The target is the type IV pilus biogenesis protein PilP.

Target sequence: MTKRMKLLMLTLGVLAVGTSAYAAKGDAGSSNDPLVTKSYVDSQIASVSGGGSTAKLESKLAAQEEMISVLTQEINALKQQSSSSYTVVTVPQGSSIVGAQGTEIIVRSGNGLVLASQGGGLQDMTEGTDLLAGSEVPKYHLVIVPREDGRGILATKDLIVMVRGGYNIQ

Starting nanobody, numbered sequentially along the chain: QVQLQESGGGLVQAGGSLRLSCAASGSTISDSFAGWYRQAPGKQREFVAISYEDITSYAGSVKGRFTISRDNAKNTVYLQMNSLEPEDTAVYYCNVKNASSNYWGQGTQVTVSA

All structures described here, and all gains and losses in binding, are computed estimates rather than measurements.

The first mutant is I50V+A99T. In the starting nanobody, which serves as the parent, I50 in CDR2 rests against target L154, while A99 in CDR3 forms a backbone hydrogen bond with target A116 and lies against S117 and G150. The pair is predicted to be very harmful. V50 only grazes the target, and T99 touches target L115, A116, S117 and G150 without the backbone bond. Binder S57 and Y58 also lose hydrogen bonds, suggesting a shift across the interface.

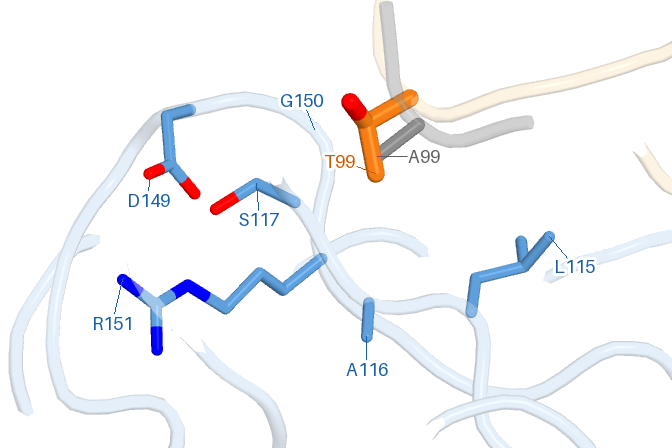
A99T near target L115–S117 and D149–R151, with the old side chain gray, the new one orange and target residues blue. The close-ups each come from a single predicted structure, whose polar contacts are dashed; the text follows the consensus of the predictions, so the two can differ.

I50F+Y58F enlarges the side chain facing target L154 and removes the hydroxyl from binder Y58, whose backbone bonds to target Q93. These replacements are predicted to destabilize the complex severely. F58 keeps the backbone bond and F50 reaches target L113, L154 and T156, but binder F33 loses target V114 and binder K97 loses its bond to target S96. The larger ring at position 50 may push other parts of the nanobody out of place.

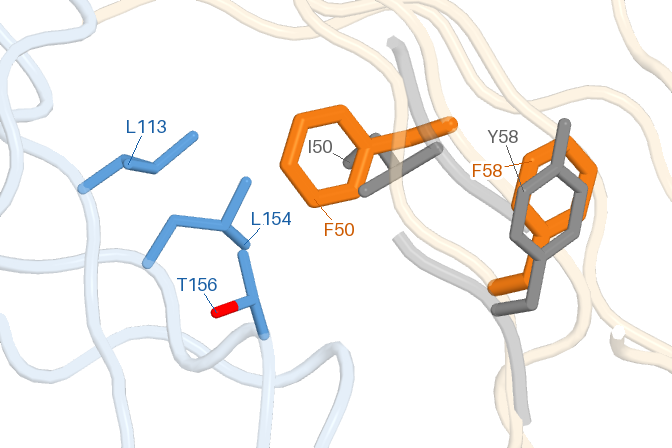
I50F+Y58F with target L113, L154 and T156.

In Y52M+N98W, the original CDR2 tyrosine covers target A133 and G134, and the CDR3 asparagine brushes target L115 and A116. This mutant is predicted to diminish binding. M52 meets the same residues as the tyrosine, and W98 makes only marginal contact with target L115. The contacts do not explain the loss well, although a flat ring may suit the small residues of this target loop better than a flexible chain.

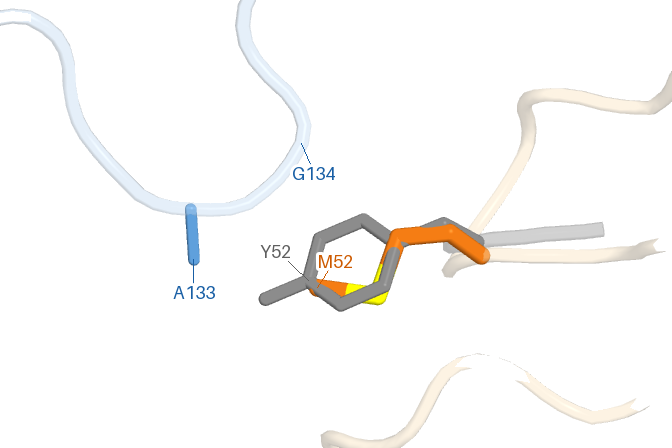
Y52M beside target A133 and G134.

F33Y+N98K again alters the peripheral N98, together with F33 of CDR1, which sits on a hydrophobic patch of target L113, V114, L115 and L154. The combination is predicted to be highly damaging. Y33 retains the leucine contacts and hydrogen-bonds to the backbone of target V114 and G134, K98 scarcely reaches target L115, and binder K97 loses its bond to target S96. Accommodating a hydroxyl here may cost more than its bonds return, though the lysine could also contribute.

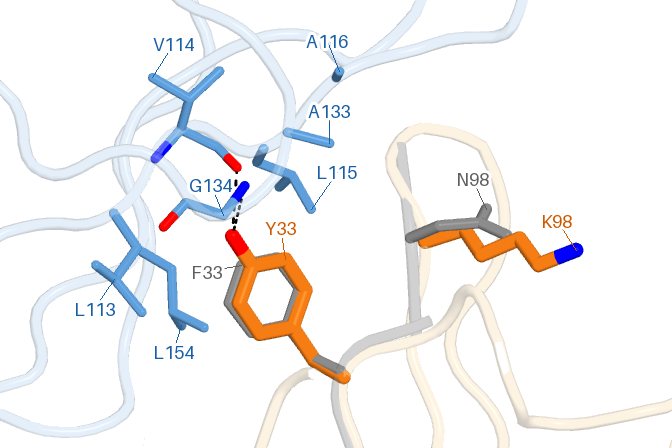
F33Y+N98K with target L113–A116, A133, G134 and L154.

I55V+K97A shortens I55 in CDR2, which touches target L113, and K97 in CDR3, which hydrogen-bonds to target S96 and lies along L154. It is predicted to diminish binding sharply. The nanobody cannot be placed reliably on the target, so no new contacts can be assigned. Alanine offers neither the amine nor the long aliphatic stem of lysine, a plausible cause that cannot be separated from the change at position 55.

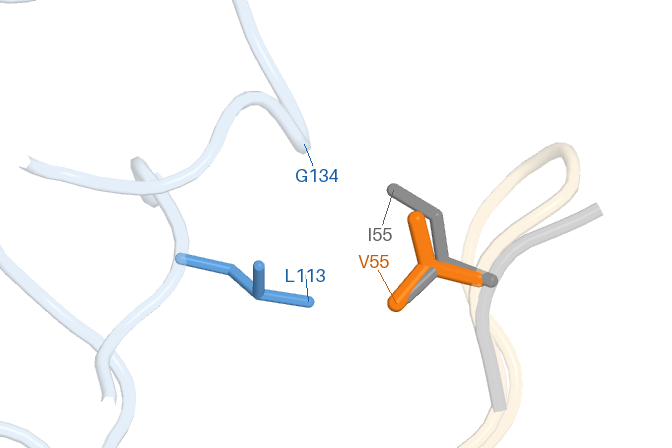
I55V superimposed on the parent's pose, near target L113 and G134.

I50P+S57A replaces the isoleucine on target L154 and the CDR2 serine that touches target T156 and bonds to its backbone. The mutant is predicted to be harmful. P50 makes only glancing contact with target L113, L154 and T156, while A57 stays against T156 without the hydrogen bond. Looser hydrophobic packing and the missing hydroxyl could each account for the loss.

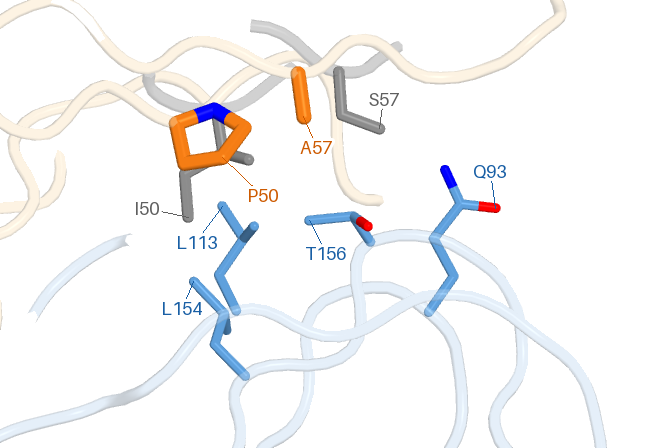
I50P+S57A with target Q93, L113, L154 and T156.

I50F+A59F puts aromatic rings in place of I50, the partner of target L154, and A59, a CDR2 residue just within reach of target Q93. Together they are predicted to destabilize the complex greatly, and no dependable binding geometry emerges. Both mutants containing F50 fare badly, consistent with limited room at that position, although neither tests the replacement alone.

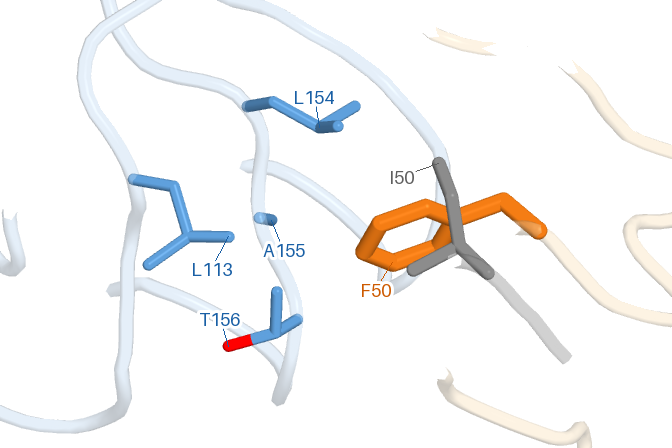
I50F beside target L113 and L154–T156.

D31G+I55F changes a CDR1 aspartate that has no persistent target contact and the isoleucine resting on target L113. This pair is predicted to boost binding, and the mutant becomes the parent. F55 spans target L113 and T156, whereas G31 still has no lasting partner. The broader reach of the ring is the likelier explanation, but an indirect effect of glycine on CDR1 remains possible.

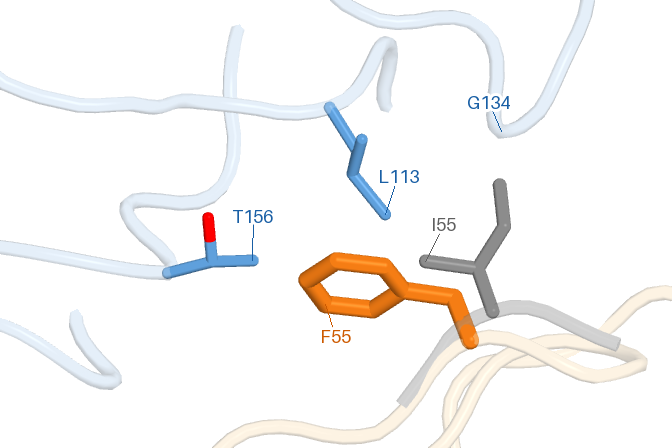
I55F with target L113, G134 and T156.

On this background, F33M+Y52V+N98V removes the rings lying on target L113, L115 and L154 (F33) and on target A133 and G134 (Y52), and replaces the asparagine that skims target L115. The set is predicted to be severely damaging. With no trustworthy placement of the nanobody, the cause is uncertain, but losing both aromatic surfaces probably leaves this largely nonpolar region poorly covered.

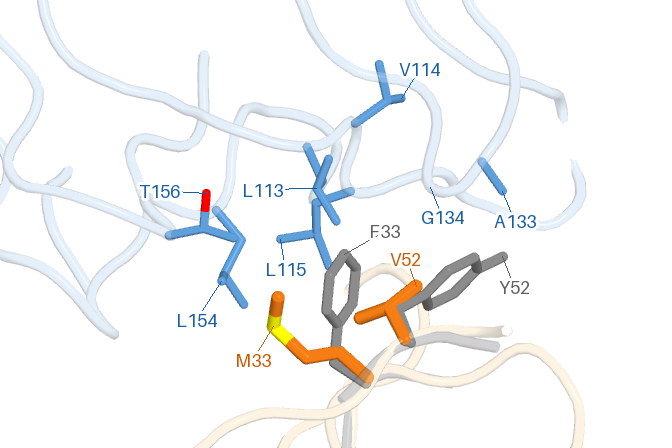
F33M+Y52V overlaid on the parent's pose, with target L113–L115, A133, G134 and L154.

K97R+S100E alters CDR3, where K97 bonds to target S96 and, in this parent, leans on L115, while S100 has no stable contact. The replacements are predicted to be advantageous, and both are carried forward. R97 preserves the bond to target S96 and lies against L154. E100 now meets target S117 and hydrogen-bonds to the backbone of Q118. The longer glutamate appears to extend the interface along this target loop, though its share of the gain is not isolated.

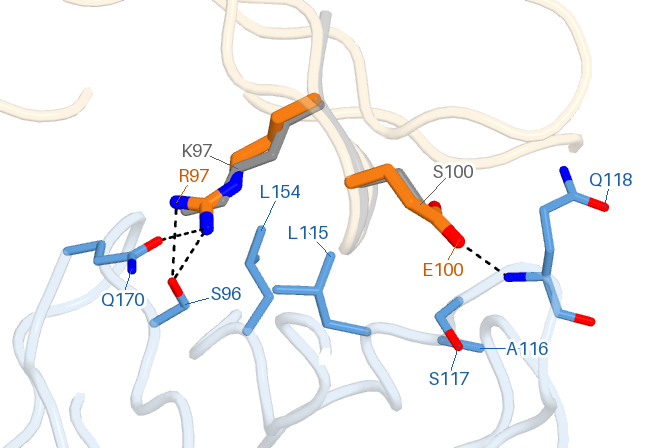
K97R+S100E with target S96, L115–Q118 and L154.

A59Q+A99F+E100T replaces that glutamate on target S117 and Q118, the alanine at the fringe of target Q93, and A99, which bonds to the backbone of target A116 and nestles against S117 and G150. The mutant is predicted to be strongly harmful and yields no reliable model of the complex. Phenylalanine may be too large where the two backbones approach closely, and threonine may be too short to reach target Q118.

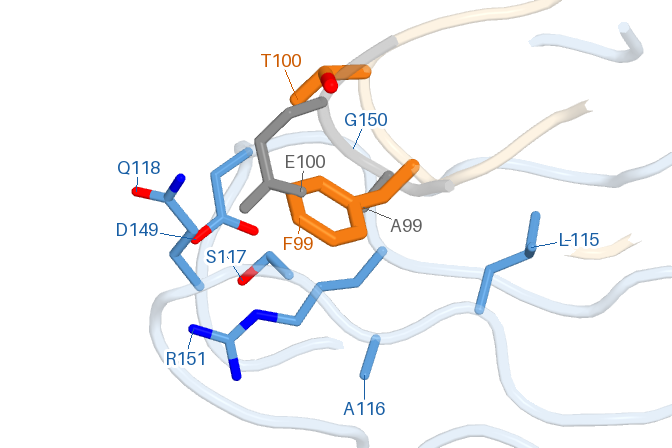
A99F+E100T near target L115–Q118 and D149–R151.

F55Y+A99S+E100V changes the ring on target L113 and T156, the alanine on target A116, S117 and G150, and the glutamate on target S117 and Q118. It is predicted to diminish binding substantially. Y55 adds a hydrogen bond to target T156, and S99 bonds to the backbone of A116, although the backbone-to-backbone pairing is gone. V100 merely brushes target D149, and binder F33 loses target V114. Disruption around CDR3 plausibly outweighs anything the tyrosine offers.

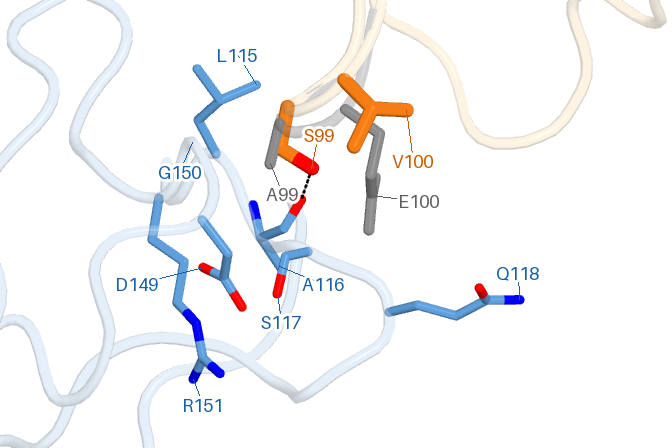
A99S+E100V near target L115–Q118 and D149–R151.

Y52F+S57E+R97K restores lysine at position 97 and makes two replacements in CDR2. In the parent, Y52 covers target A133 and G134, S57 bonds to target Q93 and the T156 backbone, and R97 engages target S96 and L154. The combination is predicted to stabilize the complex and becomes the new parent. F52 keeps the tyrosine's contacts, suggesting that the hydroxyl is dispensable, and K97 bonds to target S96 while resting on L115. E57 gives up the serine's bonds but lies against target T156 and K157. Charge complementarity with K157 may help, although no salt bridge is modelled.

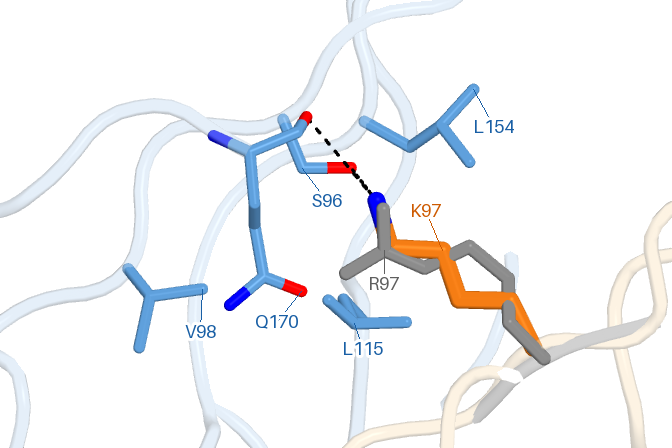
R97K with target S96, V98, L115, L154 and Q170.

F55Y+E57D+E100G adds a hydroxyl to the ring on target L113 and T156, shortens the glutamate on target T156 and K157, and removes the side chain on target S117 and Q118. This mutant is predicted to be damaging. Y55 hydrogen-bonds to target T156 and D57 forms a salt bridge with K157, but G100 hardly touches the target and binder K97 loses its bond to target S96. The new polar interactions in CDR2 apparently fail to offset the losses in CDR3.

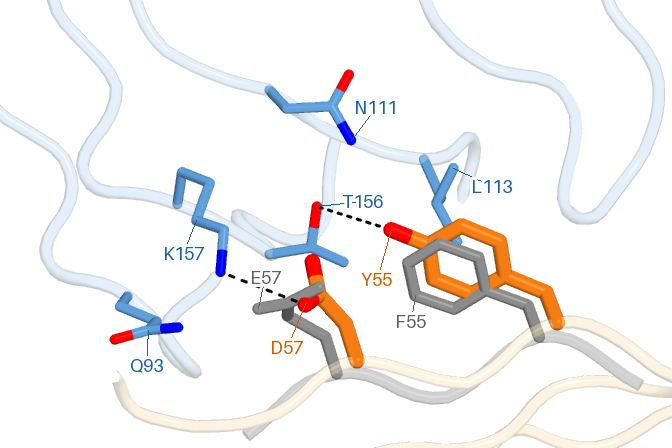
F55Y+E57D with target Q93, N111, L113, T156 and K157.

F33M+F55Y replaces the phenylalanines on target L113, V114, L115 and L154 (F33) and on target L113 and T156 (F55). The pair is predicted to destabilize the complex. M33 holds the target leucines but not V114, and Y55 again bonds to target T156. Methionine may fill the hydrophobic patch less completely than a rigid ring, though a cost from the tyrosine hydroxyl cannot be excluded.

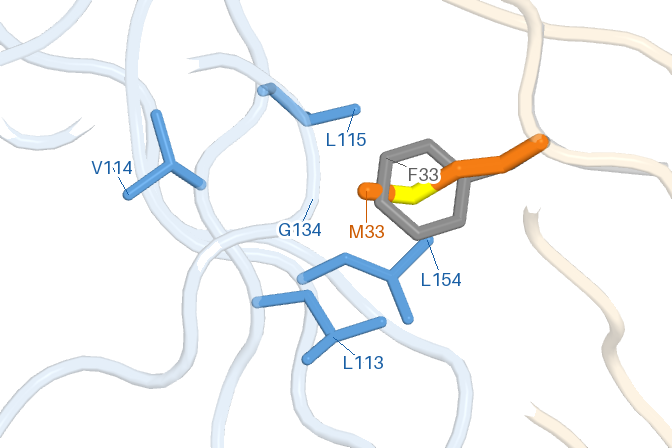
F33M against target L113–L115, G134 and L154.

F33V+F55Y+A99S changes the same two rings, on the hydrophobic patch and on target L113 and T156, along with A99, which here bonds to target A116 and also touches S117, G150 and R151. The mutant is predicted to be very damaging, and its position on the target cannot be established. Valine is probably too small to cover the patch, and serine may disturb the close backbone approach at position 99.

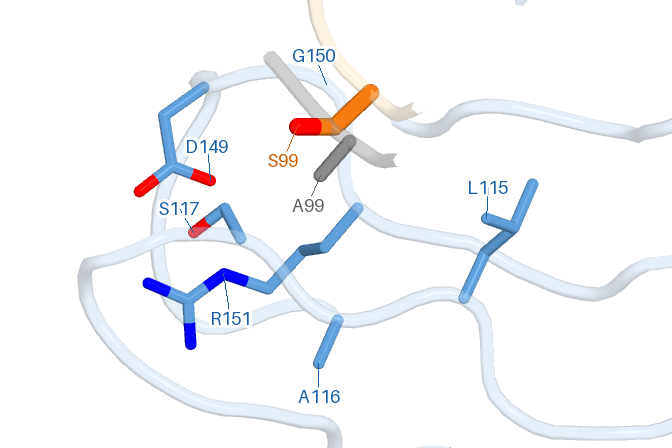
A99S near target L115–S117 and D149–R151.

The best design overall is D31G+Y52F+I55F+S57E+S100E, with position 97 back at its original lysine. Relative to the starting nanobody, these replacements are predicted to boost binding greatly, and the interface is modelled with confidence.

Final sequence: QVQLQESGGGLVQAGGSLRLSCAASGSTISGSFAGWYRQAPGKQREFVAISFEDFTEYAGSVKGRFTISRDNAKNTVYLQMNSLEPEDTAVYYCNVKNAESNYWGQGTQVTVSA

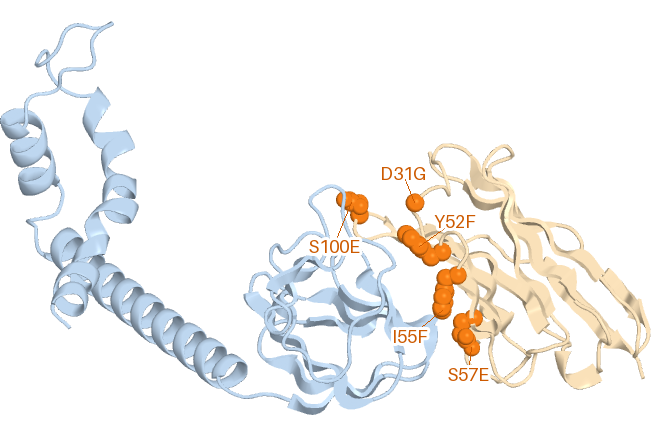
The whole final complex, with the target pale blue, the nanobody pale orange and side chains that differ from the start as orange spheres.

The predictions favor a binder that covers target L113, V114, L115 and L154 with well-fitted nonpolar side chains: phenylalanine at 33, isoleucine at 50 and phenylalanine at 55, which also reaches target T156. An aromatic ring at 52 suits target A133 and G134. Framework residues Y37 and F47 and the backbone of binder residue 58 hold target Q93 and G94, although the two framework positions are never varied.

Around this core, the favored residues are lysine or arginine at 97 to bond with target S96, alanine at 99 to allow backbone pairing with target A116, and glutamate at 100 to reach target Q118. Glutamate also appears to suit position 57, beside target K157, which lies near the like charge of binder K63.

The predictions disfavor mutants that remove the rings at 33 or 52, resize residue 50, enlarge residue 99, or cut back the long side chains at 97 and 100. Mutants with tyrosine at 33 or 55 also lose ground, even when they gain hydrogen bonds. Because every mutant combines replacements, these preferences for individual positions remain inferences.